# A minibinder against an anti-sigma factor antagonist

The target is the anti-sigma factor antagonist from a Spirochaetota bacterium.

Target sequence: MQIDVHKEGPLLIFTLNGRYDISEVHNFETVYRHHIEDNPKIIALNLRDLKYIDSSGIGSLVRCMNLALKSNIEFVCYDINENVESIFKIAKLDQFISILTQEEFIKKYIKKQ

Starting binder sequence: MKRLKYTKEEILELMREIREAFRRELERVLRDPYGSGPLSPRELLDVYRETMDVLEDRYRSAQ

Backbone model:
Amino acid sequence: MQIDVHKEGPLLIFTLNGRYDISEVHNFETVYRHHIEDNPKIIALNLRDLKYIDSSGIGSLVRCMNLALKSNIEFVCYDINENVESIFKIAKLDQFISILTQEEFIKKYIKKQ
Amino acid sequence: MKRLKYTKEEILELMREIREAFRRELERVLRDPYGSGPLSPRELLDVYRETMDVLEDRYRSAQ
Repeated sequence: MQIDVHKEGPLLIFTLNGRYDISEVHNFETVYRHHIEDNPKIIALNLRDLKYIDSSGIGSLVRCMNLALKSNIEFVCYDINENVESIFKIAKLDQFISILTQEEFIKKYIKKQ
Repeated sequence: MKRLKYTKEEILELMREIREAFRRELERVLRDPYGSGPLSPRELLDVYRETMDVLEDRYRSAQ
């Protein structure tokens, strides 16, 4: 899995590209913890190119969300595809994590009025 | 957690909703073990445990 990190002021965006399973957990959490030290106000995960996630990846995302919340940082995911979204819904993450479309994300966090 | 702050009451209600949702999904998977769902019963329980651990942590720090 490839991880891209992008900052826009108080917004920190992680783009996950590929497959998120047990083999990727340590690396992503290491990268995540490193960048959270910049103390953003909002962390967003761009899931547009996330092709697969299993229970280990899901547990990791839940832990990453908790770390953000403990640091008073808002946590959102966006642009999820139908296959990964179905896995999130079976795992009940849609009741637990804020999941936005790309349009909703841009409107809420990029376009300021 | 869709907001930064939840009261203890809100967290308890969310825990109840998630517990019930997971119970229903686990029952579905166990009734049809040959179903083609992406998560096994063990995987569902692992995710549930992680989710409840997070909610319990938030409950302890809530007002």

All structures and binding outcomes here are computed predictions, and none has been measured experimentally.

## The binder's first helix and N-terminal loop

Introducing Leu14Thr into the starting design is predicted to lower binding sharply. Leu14, in the binder's first helix, only grazes target Gln95 and Phe96, yet with threonine there the binder cannot be placed reliably on the target. So slight a contact hardly explains the loss. Threonine is polar and β-branched, and may unsettle the helix or the binder's own packing. The starting design remains the running best.

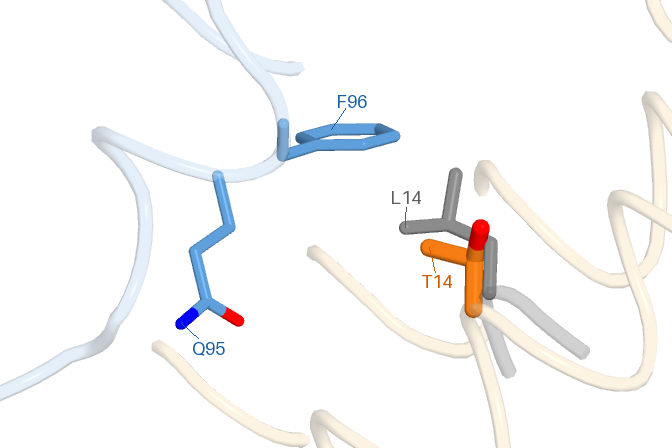
Leu14Thr is shown near target Gln95 and Phe96, with the old side chain in gray, the new one in orange and target residues in blue. These views use one predicted model apiece and draw its polar contacts as dashes; the discussion ignores those that don't recur across predictions.

Applied to the running best, Ala21Arg strongly disfavors predicted binding. Ala21, further along the same helix, rests against target Lys92, whereas the arginine variant has no dependable modelled position. A long, positive side chain replaces a methyl group beside a lysine, so crowding and charge repulsion are both plausible causes. Alanine stays.

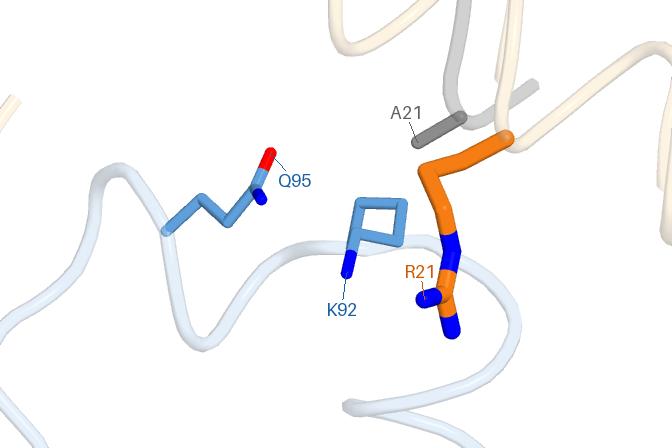
Ala21Arg is shown with target Lys92 and Gln95.

Introduced together, Lys5His and Leu14Met produce a gain in predicted binding. In the binder's N-terminal loop, Lys5 has no lasting partner, while His5 hydrogen-bonds to target Asn72. Met14, flexible and still hydrophobic, settles against target Phe96, which leucine only brushes, although binder Ile18 loses its contact with that ring. Either substitution could account for the gain, and both are carried forward.

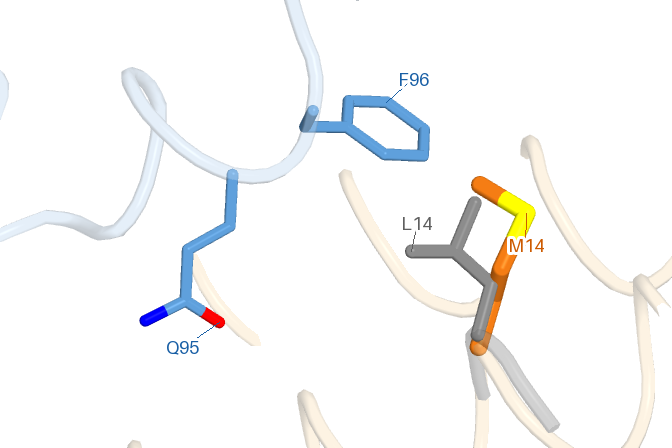
Leu14Met is shown with target Gln95 and Phe96.

## Around the binder's connecting loop and second helix

Phe22Leu with Pro38Leu is a large loss for predicted binding. Phe22 in the first helix lies against target Ala91 and Lys92, and the smaller leucine makes no consistent contact. In the connecting loop, Pro38 touches target Ile87 and Ile90, but Leu38 keeps only Ile87. Binder Leu39 also lets go of target Ile90 and Ala91, and binder Arg24 ends up near the like charge of target Lys92. The hydrophobic patch seems to loosen, though the blame cannot be divided. Neither substitution is kept.

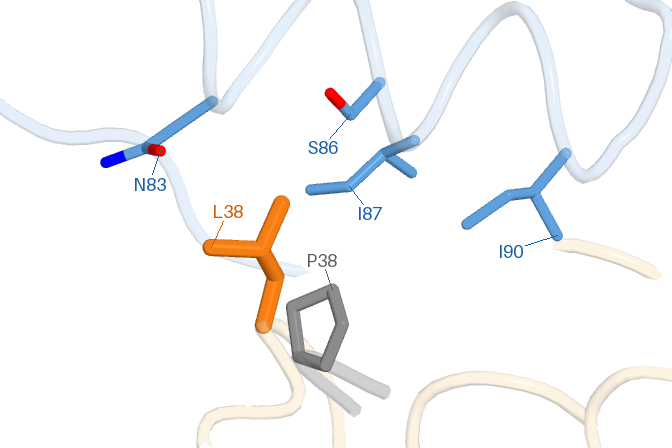
Pro38Leu is shown with target Asn83, Ser86, Ile87 and Ile90.

With Asp46Tyr included, the binder is expected to outbind the running best. Asp46, in the second helix, has no stable contact with the target. Tyrosine reaches across to lie against target Ser55 and hydrogen-bond to Arg63, probably because it combines a broad ring with a polar tip that extends well beyond an aspartate. Nearby packing shifts too: binder Ala21 gains target Ala91 and binder Val47 gains target Leu93, while binder Phe22 leaves target Lys92. This variant becomes the running best.

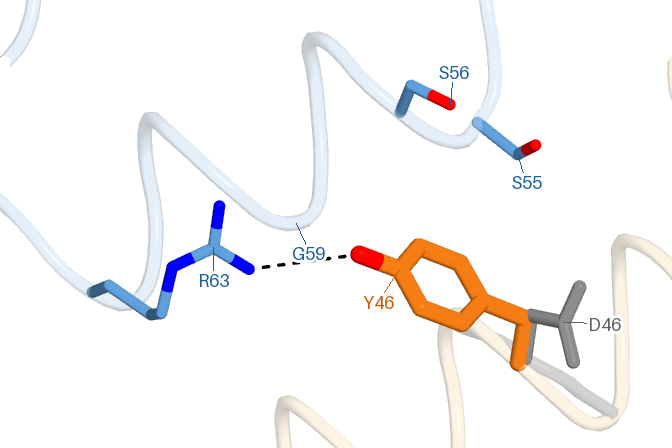
Asp46Tyr is shown with target Ser55, Ser56, Gly59 and Arg63.

Leu39Phe with Thr51Val is likely an improvement in predicted binding. Binder Phe39 keeps the leucine's contacts with target Ser55, Ile87 and Ile90 and extends to Ile58. Binder Val51 has a methyl in place of threonine's hydroxyl, keeping target Phe96 and adding Val62. Both put more hydrocarbon against nonpolar surface, which is a reasonable explanation, though their shares are unknown. Both are carried forward, even though binder Met14 loses its contact with target Phe96.

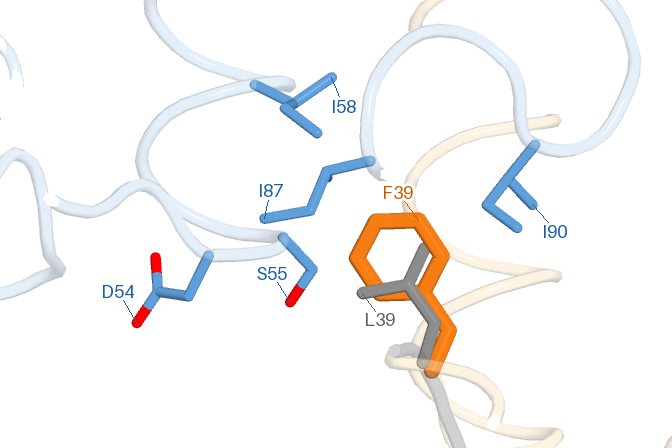
Leu39Phe is shown with target Ser55, Ile58, Ile87 and Ile90.

Introducing Tyr48Phe is predicted to leave binding intact. Neither ring at this second-helix position engages the target consistently, so removing the hydroxyl appears to cost the interface nothing and to offer it nothing. The running best keeps Tyr48.

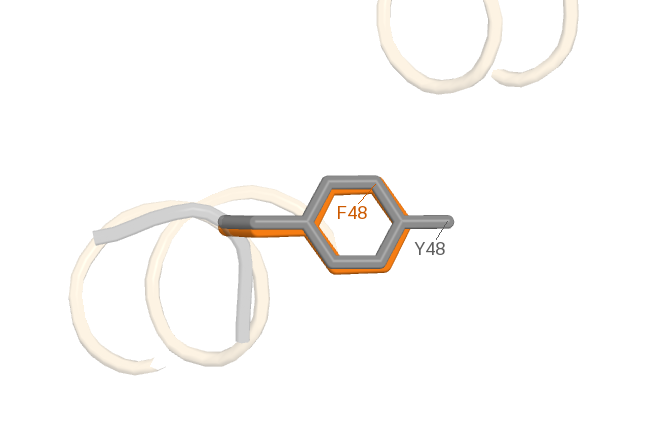
Tyr48Phe is shown, with no target residue close enough to be drawn.

## The binder's N-terminus beside target Phe96

Applied to the running best, Lys2Pro disfavors predicted binding. Binder Lys2 touches target Ser98, and proline spreads over Phe96, Ile97 and Ser98, while binder Met14 and Ile18 regain target Phe96. Next door, however, binder Met1 loses its packing against target Leu69 and Phe96, along with its backbone hydrogen bond to the Phe96 backbone. Proline's restricted backbone may pull the terminus out of register, at a cost the added contacts do not repay. Lys2 stays.

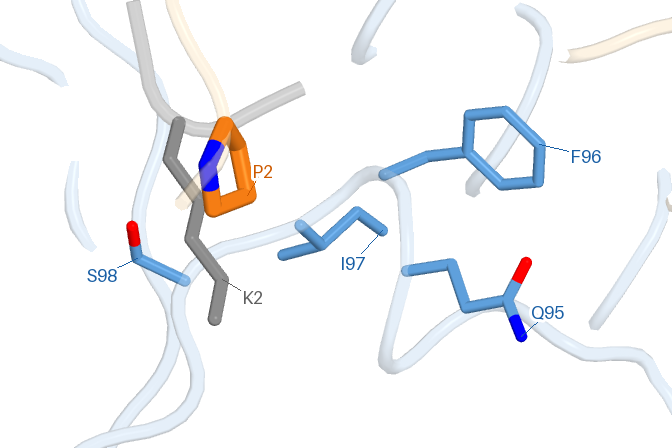
Lys2Pro is shown with target Gln95, Phe96, Ile97 and Ser98.

Introduced together into the running best, Lys2Pro and Tyr48Phe produce a loss in computed binding. The proline now lies along the target from Gln95 to Ser98, and binder Phe48 still finds no regular partner. Binder Met1 gives up the same packing and backbone hydrogen bond as before. Since Tyr48Phe alone is neutral, the proline is the probable cause, and the pair is dropped.

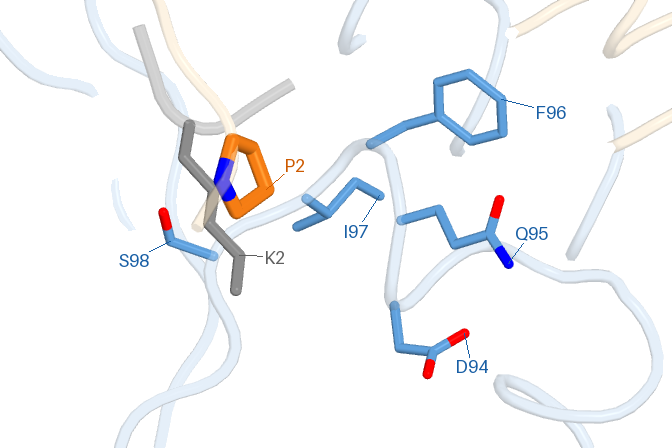
Lys2Pro is shown with target Asp94, Gln95, Phe96, Ile97 and Ser98.

## The patch around target Ile58 and Ile90

Val47Tyr is a large loss for predicted binding. Val47, in the binder's second helix, nestles among target Ser55, Ile58 and Leu93. Tyrosine gives these up and meets target Ala91 instead, while binder Ala21 and Phe22 lose their hold on that alanine. The site appears too tight for the ring, which may turn aside and displace its neighbours. The same residue type that helps at position 46 thus hurts one position along, and valine stays.

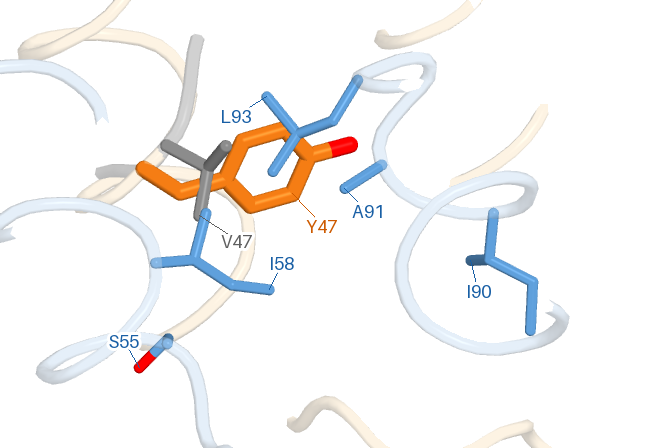
Val47Tyr is shown with target Ser55, Ile58, Ile90, Ala91 and Leu93.

With Pro38Trp and Val47Asn included, the binder is expected to underperform the running best by a wide margin. Binder Pro38 rests on target Ile90 and binder Val47 sits against target Ser55, Ile58 and Leu93, but the variant's placement is too uncertain for new contacts to be read. Asparagine would put a polar amide into a largely nonpolar site, and tryptophan would replace a compact, rigid loop residue with a bulky one. Either might be enough, and neither is kept.

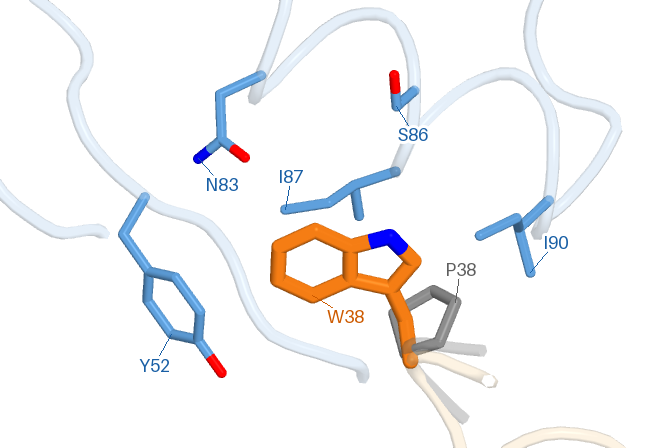
Pro38Trp is shown with target Tyr52, Asn83, Ser86, Ile87 and Ile90.

## Along the target from Gly59 to Glu74

Val54Leu is likely a wash for predicted binding. Val54, in the second helix, contacts target Val62, Asn66 and Phe96. Leucine keeps Val62 and Asn66 but trades Phe96 for Met65 and Leu69 on the target helix. The N-terminus adjusts as well, with binder Met1 no longer lying against target Phe96 and binder Lys2 hydrogen-bonding to the target backbone at Asp94 and Phe96. The exchanges seem to balance, and the running best keeps Val54.

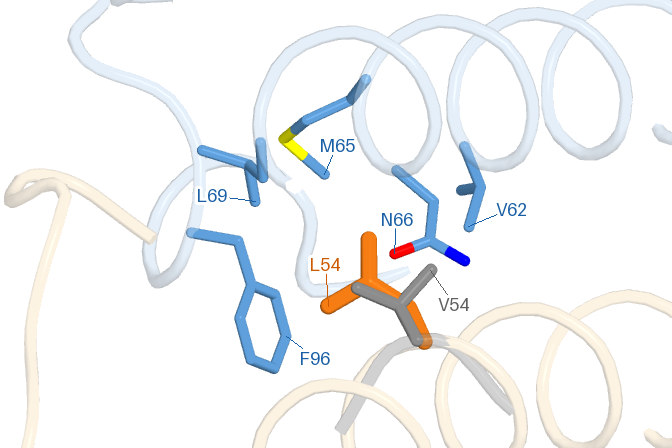
Val54Leu is shown with target Val62, Met65, Asn66, Leu69 and Phe96.

Introducing Leu4Met and Asp53Asn is predicted to leave binding about where it is. Binder Met4 covers target Asn72, Ile73 and Glu74, as leucine does, and also reaches Leu69. In the second helix, Asp53 has no persistent contact and Asn53 only skims target Asn66. Binder Glu50 takes over from binder Val54 in touching target Val62. These look like marginal adjustments, and neither substitution is carried forward.

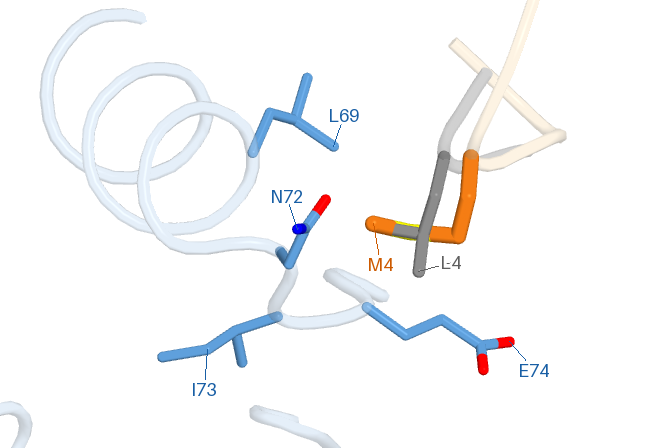
Leu4Met is shown with target Leu69, Asn72, Ile73 and Glu74.

Applied to the running best, Leu4Ile is neutral for predicted binding. Isoleucine lies against the same target residues as leucine: Asn72, Ile73 and Glu74. Together with the methionine variant, this suggests a surface that accepts a medium-sized hydrophobic side chain with little regard for its branching. Leu4 stays.

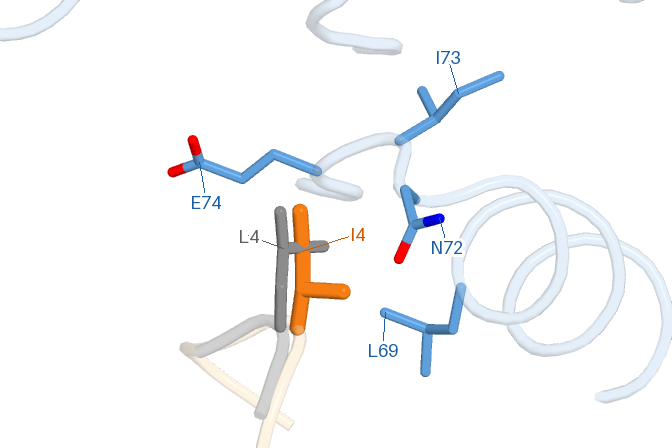
Leu4Ile is shown with target Leu69, Asn72, Ile73 and Glu74.

Glu50Asp with Arg58Gln is a loss for predicted binding. Both sit in the binder's second helix. Asp50 keeps the contact with target Gly59 and the salt bridge to Arg63, but no longer packs against that arginine. Gln58 still touches target Leu69, but exchanges a hydrogen bond to its backbone for one to target Asn66. Binder Tyr46 also loses its contacts with target Ser55, Gly59 and Arg63. Side-chain reach may therefore matter even where a salt bridge survives, although neither substitution is tested alone. Both are dropped.

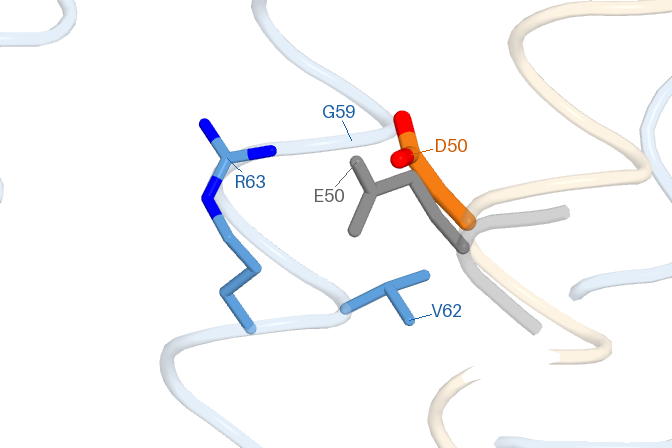
Glu50Asp is shown with target Gly59, Val62 and Arg63.

With Asp57Asn included, the binder is expected to track the running best closely. Asp57, late in the second helix, hydrogen-bonds to target Asn66, whereas asparagine leans on target Lys70. Contact with target Val62 again passes from binder Val54 to binder Glu50. Neither the negative charge nor that hydrogen bond seems essential, and the running best keeps Asp57.

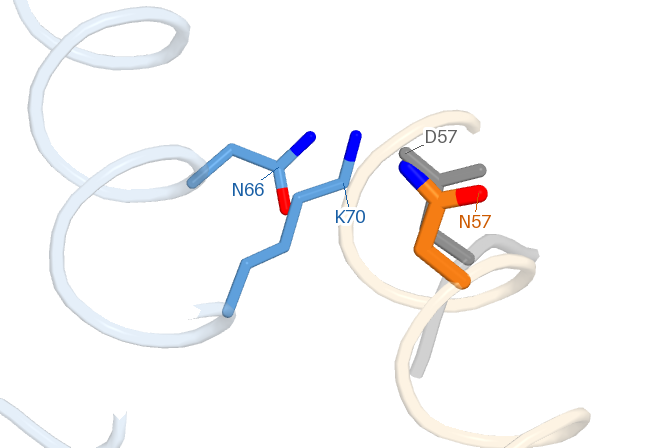
Asp57Asn is shown with target Asn66 and Lys70.

## The whole interface

The best design overall carries Lys5His, Leu14Met, Leu39Phe, Asp46Tyr and Thr51Val. Its predicted binding is far better than that of the starting design, and its interface is modelled with confidence.

Final binder sequence: MKRLHYTKEEILEMMREIREAFRRELERVLRDPYGSGPFSPRELLYVYREVMDVLEDRYRSAQ

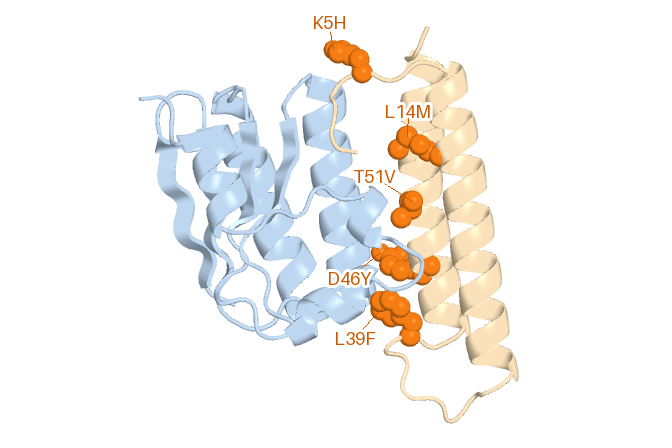
The final complex is shown with the target in pale blue, the binder in pale orange and the side chains that differ from the start as orange spheres.

The predictions favor a binder that covers the nonpolar surface formed by target Ile58, Val62, Ile87, Ile90, Ala91, Leu93 and Phe96 with hydrophobic side chains of fitting size. On the binder, that means a small residue at 21, a compact nonpolar one at 47, and valine or leucine at 54. Paired substitutions also point, less directly, to aromatic rings at 22 and 39, proline at 38 and valine at 51.

Around that core, they favor polar groups with enough reach. Binder Tyr46 against target Arg63 is the clearest case, with Glu50, Arg58 and His5 on the binder supported only by paired changes. They also favor leucine or methionine at binder position 14, and an N-terminus able to pair with the backbone of target Phe96. Binder positions 4, 48, 53 and 57 tolerate the conservative changes tried.

The predictions argue against proline at binder position 2, threonine at 14, a long positive side chain at 21 and a bulky ring at 47, and probably against a polar residue at 47 as well. Added contacts appear to help most when they leave the binder's Met1 backbone bond and Val47 packing in place.